Nanobody variants against a Bacillus helix-turn-helix protein

A single lysine stood out among the largely hydrophobic and acidic residues of the binding site on the target, a helix-turn-helix domain-containing protein from Bacillus.

Target sequence: MTIITNELFELIRRHQNMTQKEFADLLGISRKTVSAIERNKRPVSKRTEHKLIQKVPISDSLLNYKMRHDSLKEFIKTEVSQ

Starting nanobody: QVQLVESGGGMVQPGGSLRLSCAASGFTFSDYSMSWVRRAPGKGPEWVSSILVHYGKTLYADSVKGRFTISRDNAKNTLYLQMNSLKPEDTALYYCAKSKDPLGLDFGDWGQGTQVTVSS

Folding the sequences together gives this model.
Amino acid sequence: MTIITNELFELIRRHQNMTQKEFADLLGISRKTVSAIERNKRPVSKRTEHKLIQKVPISDSLLNYKMRHDSLKEFIKTEVSQ
Amino acid sequence: QVQLVESGGGMVQPGGSLRLSCAASGFTFSDYSMSWVRRAPGKGPEWVSSILVHYGKTLYADSVKGRFTISRDNAKNTLYLQMNSLKPEDTALYYCAKSKDPLGLDFGDWGQGTQVTVSS
């Protein structure tokens, strides 16, 4: 089952250059909820996932940013890093 | 165990076409967003295209938009990439990737890749 991790949630916000307040406004959730997620006090709920899917502009920049950070580690592991 | 096996690569002249396939097993294929990522000689990985589980939304890198088409056949557990109007810049090892998240941003599993070479 797929999920959006708290780490991915924060990475999206930071890539968009948004404050927690701005991101909360984008998603239609409270700033307290954004803060709680990013401090690992609350998981990203299914409702919040749906709002992310609907509201976050998926772009080349975001895809390549994420891929460079996390998916590169997985890519290197598959290639049997020297 | 998740397995992703790419095929359909080869040598082709500029302007030619290829269709890549990725056979998936070891997971419920229809539940996951899927992507194509390529790695050109001497370069890092570059995202090419994704097909998201939500509404079958397709996404393309600007460099391939209008030339490549991603699709999937959930009955055959197979992901496809139709590549038209190929350019030398498309030369790369092409990987099929399974995403961990519904946005297609976090790649968890990869295939071994299939080589695409575009030259005269």

All structures and binding effects here came from computation, not measurement.

That lysine, target K66, formed a salt bridge with D106 in the binder's third binding loop, CDR3. The same loop lay against target isoleucines and leucines, while CDR1, CDR2 and the framework added contacts around it. Each variant was built on the current lead, initially the starting nanobody, and compared with it.

Variant 1. In a word, the prediction for D101K+P102L was worse. In the lead's CDR3, D101 rested against target L8, and P102 against target T2, I3, I4 and I53. The variant had no reliable pose. Reversing a charge or losing the rigid proline may have unsettled the loop.

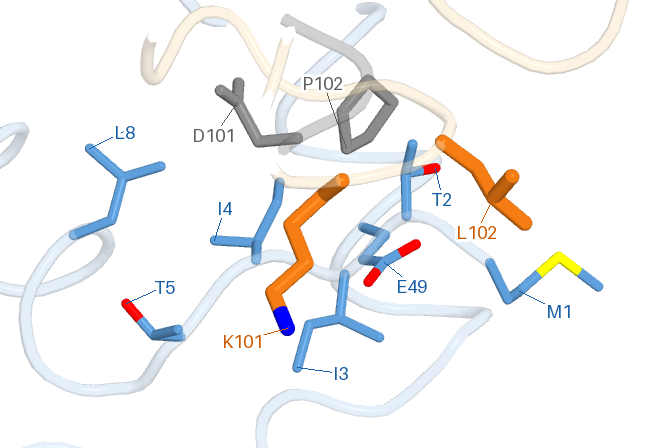
D101K+P102L overlaid on the earlier pose, with old side chains gray, new ones orange and target residues, including T2, I4 and L8, blue. Each close-up shows one of several predicted models, with close polar atoms joined by dashes; the description keeps to bonds found in a majority of the models.

Variant 2. It seemed from the model that D101N+D106W+F107W bound less strongly than the current lead. Binder D101 had touched target L8, D106 had paired with target K66, and F107 had covered target L63 and M67. No dependable pose emerged, but tryptophan cannot form a salt bridge, and two such large rings may have crowded the helix.

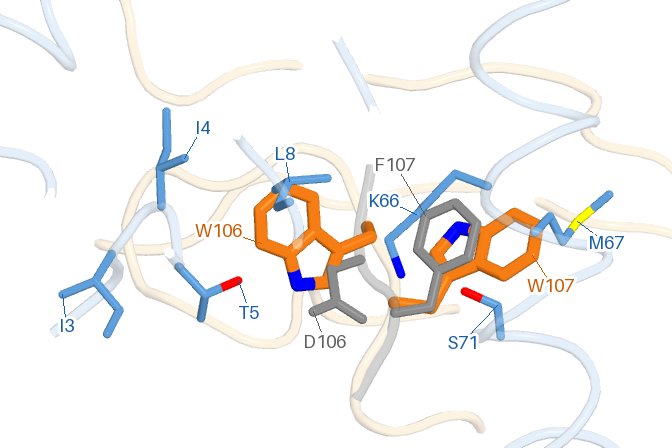
D106W+F107W overlaid on the earlier pose, with target L8, K66, M67 and S71.

Variant 3. For P102L+D106F, predicted affinity declined. The changes removed the proline lying against target T2, I3, I4 and I53, along with the acid facing target K66. The new side chains could not be placed with confidence. Added hydrophobic surface apparently did not make up for the lost shape or charge.

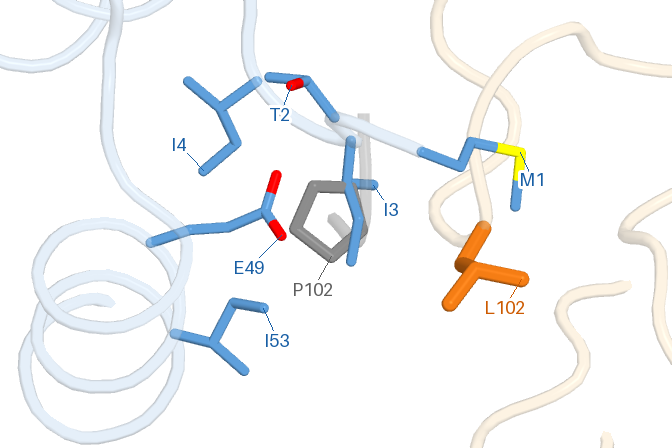
P102L with target T2, I3, I4, E49 and I53.

Variant 4. Summed up in a word, Y32T+K100D was computed to be better, and it became the current lead. In CDR1, threonine gave up the tyrosine's hydrogen bond to the target M1 backbone and its contact with target T2. Binder D100 kept the backbone hydrogen bond to target I3. Elsewhere, binder L52 and Y55 gained contact with target I58, while binder H54 left target I53 and binder D62 lost its backbone bond to target D60. Neither change could be credited alone.

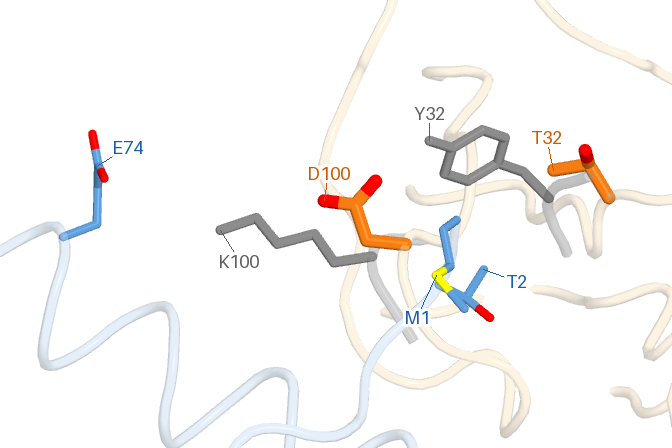
Y32T+K100D with target M1, T2 and E74.

Variant 5. D106G+F107L appeared, in the prediction, to bind far less strongly than the current lead. Binder D106 had supplied the salt bridge to target K66, and F107 had leaned on target M67. The binding mode was left uncertain. Glycine removed the charge and may have loosened CDR3, while leucine offered methionine a smaller, nonaromatic surface.

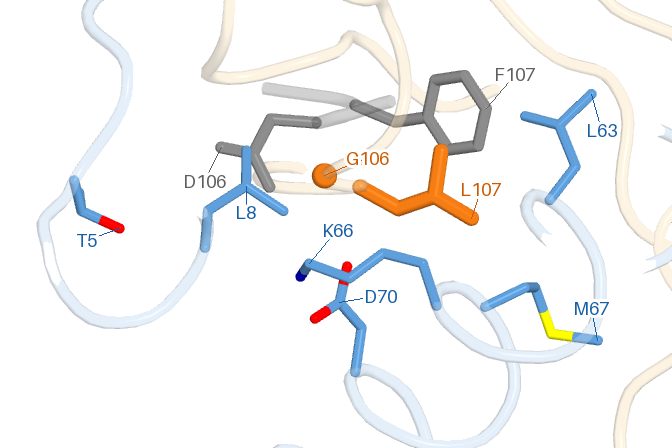
D106G+F107L with target L63, K66, M67 and D70.

Variant 6. For Y55L+F107L, modelled affinity fell steeply. In the lead, CDR2 residue Y55 lay against target I53 and I58, and binder F107 against target M67. No trustworthy pose remained. A second large loss involving F107L suggested that this ring mattered, although the change was never made alone.

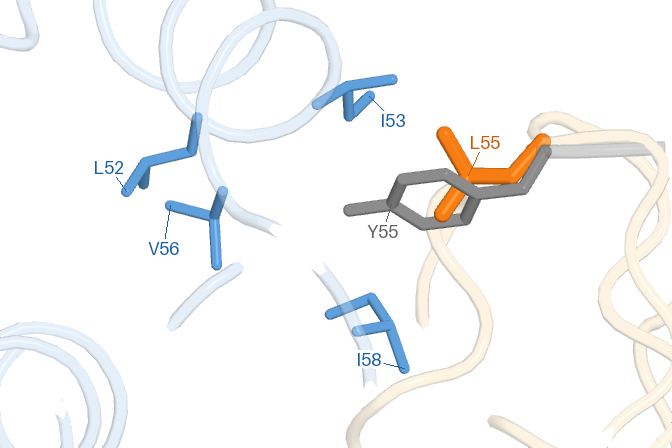
Y55L overlaid on the earlier pose, with target L52, I53, V56 and I58.

Variant 7. Put briefly, the prediction for S50D+L103F was far worse. S50 in CDR2 had only grazed target L63, whereas binder L103 had nestled among target I4, I53 and I58. Without a reliable pose, two explanations stayed open: an acid placed beside a nonpolar surface, or a ring too large for the leucine's space.

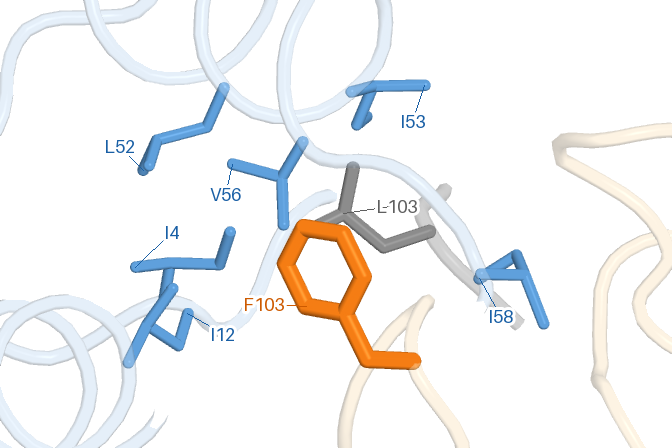
L103F with target I4, L52, I53 and I58.

Variant 8. It seemed that P102R+L103V bound much more weakly than the current lead in the model. Binder P102 had contacted target T2, I4, E49 and I53, next to binder L103 in the isoleucine cluster. Arginine could in principle pair with target E49, but no credible pose supported that. The loop may have needed proline's constraint, leucine's reach or both.

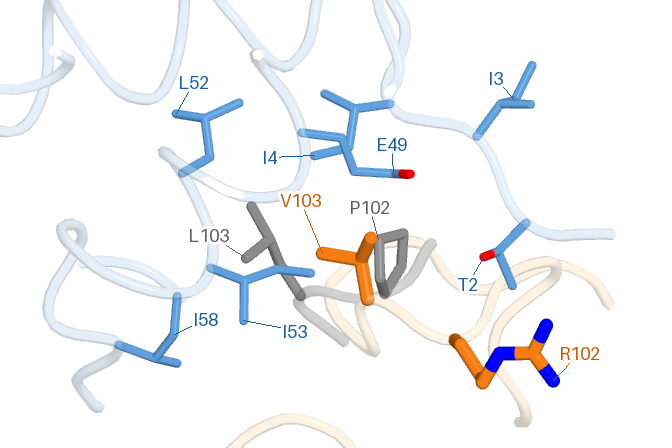
P102R+L103V overlaid on the earlier pose, with target I4, E49, I53 and I58.

Variant 9. For S99A+D100K, predicted affinity improved, and both changes joined T32 in the current lead. Neither serine nor alanine at CDR3 position 99 made lasting contact with the target, and the restored K100 kept the backbone bond to target I3. Binder H54 regained its contact with target I53. The changed residues' own contacts did not explain the gain, which may have come through loop shape.

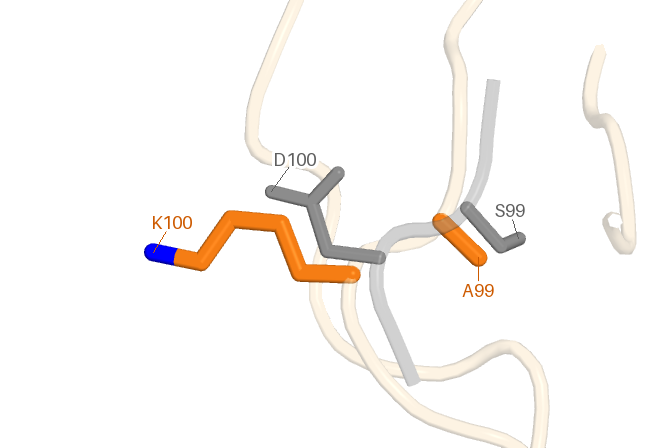
S99A+D100K, with no target residue near enough to be drawn.

Variant 10. In short, Y55E+L103R+L105D was computed to be far worse. Binder Y55 and L103 had both touched target I53 and I58, and binder L105 had sat among target L8, I12, I58, L62 and L63. No convincing pose was found. All three changes brought charge to nonpolar surfaces, where shedding water would probably be costly.

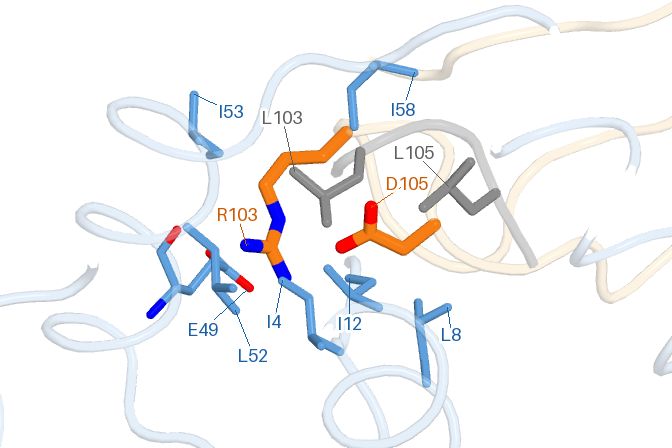
L103R+L105D overlaid on the earlier pose, with target I4, L8, I12, I53 and I58.

Variant 11. P102L+L105F+D106E seemed, as modelled, to bind far less strongly than the current lead. Binder P102 had met target I4, E49 and I53, L105 had filled the patch around target L8 and L62, and D106 had paired with target K66. The new contacts were unresolved. Keeping two hydrophobic residues and an acid was not enough, which suggested that shape mattered too.

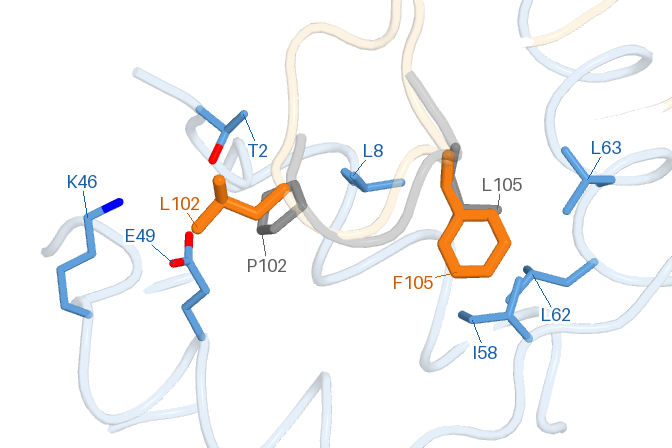
P102L+L105F overlaid on the earlier pose, with target T2, L8, E49, L62 and L63.

Variant 12. For Y55L+K100D+D106N, predicted affinity held steady, and the lead stayed as it was. Binder L55 still touched target I58 but lost the tyrosine's packing and hydrogen bond with target I53. Binder D100 retained the bond to target I3, N106 replaced the salt bridge to target K66 with a hydrogen bond, and framework W47 gained contact with target M67. The neutral amide also removed a like charge near target D70, perhaps offsetting the losses.

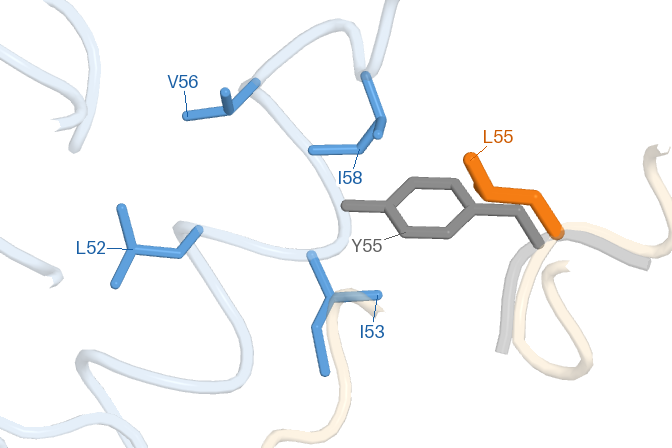
Y55L with target L52, I53, V56 and I58.

Variant 13. Summed up, the prediction for K100F+L103Q+G104M was far worse. In the lead, K100 bonded to target I3 through its backbone, L103 met the target isoleucines, and G104 just brushed target L63. The variant could not be positioned reliably. Glutamine may have been too polar for the cluster, or methionine too bulky for the glycine's place.

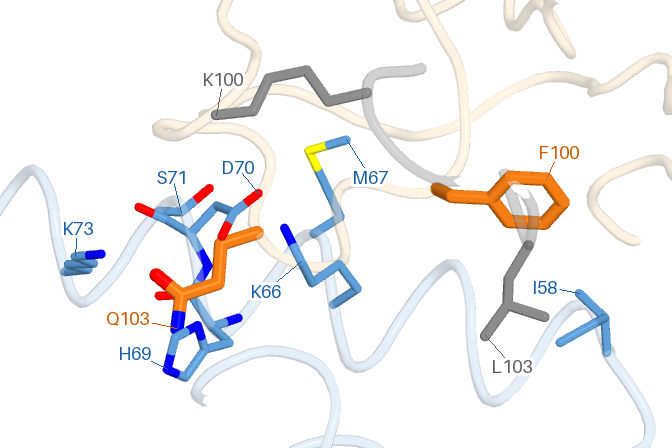
K100F+L103Q overlaid on the earlier pose, with target I58, K66, M67 and D70.

Variant 14. It appeared from the computation that P102F+L103F+L105S bound much less strongly than the current lead. Together, the three original residues had covered a hydrophobic surface including target I4, L8, I53, I58 and L63. The pose was uncertain, but two rings plausibly overfilled one part while serine left another uncovered.

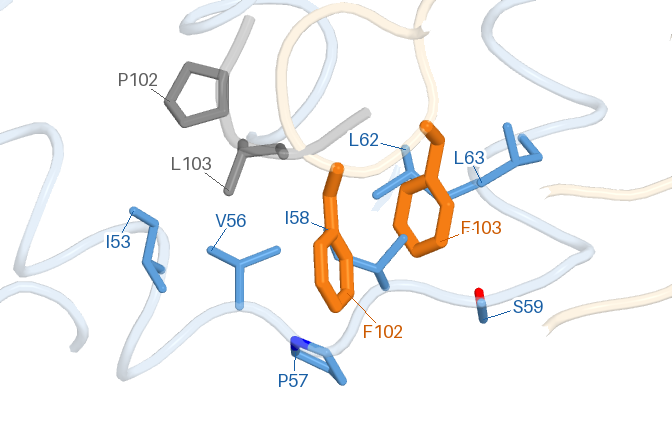
P102F+L103F overlaid on the earlier pose, with target I53, I58, L62 and L63.

Variant 15. For T32Y+Y55L, modelled affinity declined. The restored binder Y32 hydrogen-bonded to the target M1 backbone and lay against target M1 and T2. Binder L55, however, made no lasting contact, where tyrosine had touched target I53 and I58 and bonded to the former's backbone. Binder L59 also lost contact with target S59. The CDR2 losses may have outweighed the CDR1 gain.

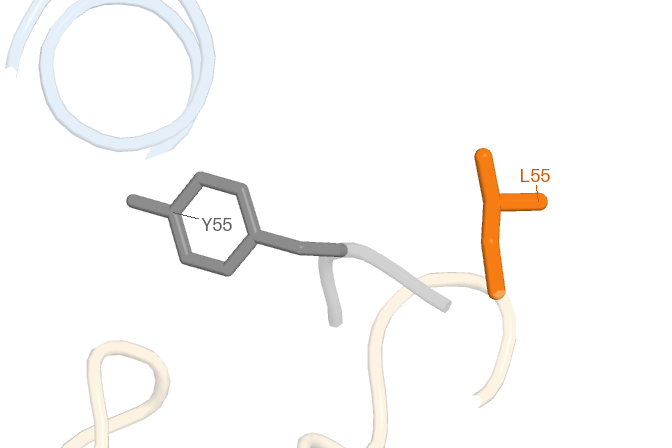
Y55L with the old binder overlaid on the new pose and no target residue near enough to be drawn.

Variant 16. In a word, the prediction for T32Y+Y55L+K100D was better, and it became the current lead. Again binder Y32 engaged target M1 and T2, and L55 had no lasting contact. Binder W47 gained target M67, while binder P45, H54 and K57 lost contacts with target M67, I53 and I58, respectively. Only K100D separated this from variant 15, so aspartate made the difference in this background. Its unchanged backbone bond to target I3 did not explain why, and variant 9 had improved while carrying the reverse change.

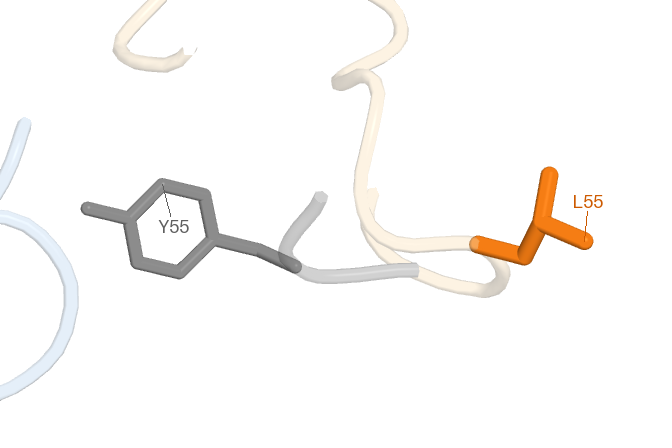
Y55L with the old binder placed on the new pose and no target residue within drawing range.

Variant 16 was the best design overall. It differed from the start by Y55L+S99A+K100D and was predicted to bind far better, with a confidently modelled interface.

Final sequence: QVQLVESGGGMVQPGGSLRLSCAASGFTFSDYSMSWVRRAPGKGPEWVSSILVHLGKTLYADSVKGRFTISRDNAKNTLYLQMNSLKPEDTALYYCAKADDPLGLDFGDWGQGTQVTVSS

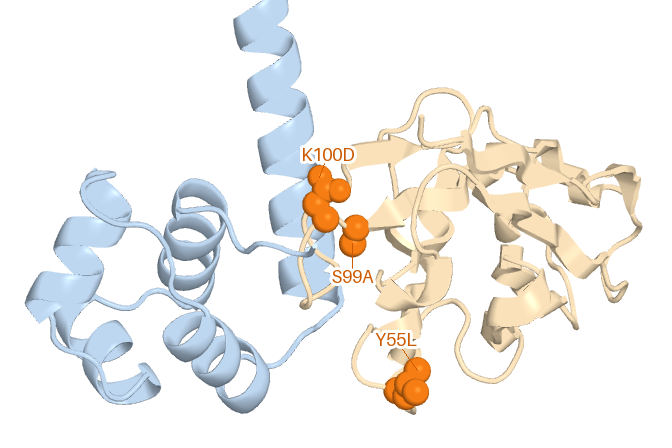
The whole final complex, with the target pale blue, the binder pale orange and the side chains of Y55L+S99A+K100D as orange spheres.

For this target, the predictions favored a closely fitted, hydrophobic CDR3. That meant proline at 102 against target T2, I4, E49 and I53, leucine at 103 among target I4, L52, I53 and I58, leucine at 105 among target L8, I12, I58, L62 and L63, and phenylalanine at 107 over target L63 and M67. Every variant that altered any of these four fared worse, though always with several changes at once. Charged, polar, bulkier or smaller replacements there were best avoided.

Around that core, the predictions favored a small polar partner for target K66 at binder position 106, either aspartate or, in one combination, asparagine. Binder position 100 held target I3 through its backbone with either lysine or aspartate, and aspartate was preferred in the final background. Framework W47 added aromatic packing on target L63 and M67. Binder positions 32 and 55 were more permissive, and the value of a change there depended on what accompanied it.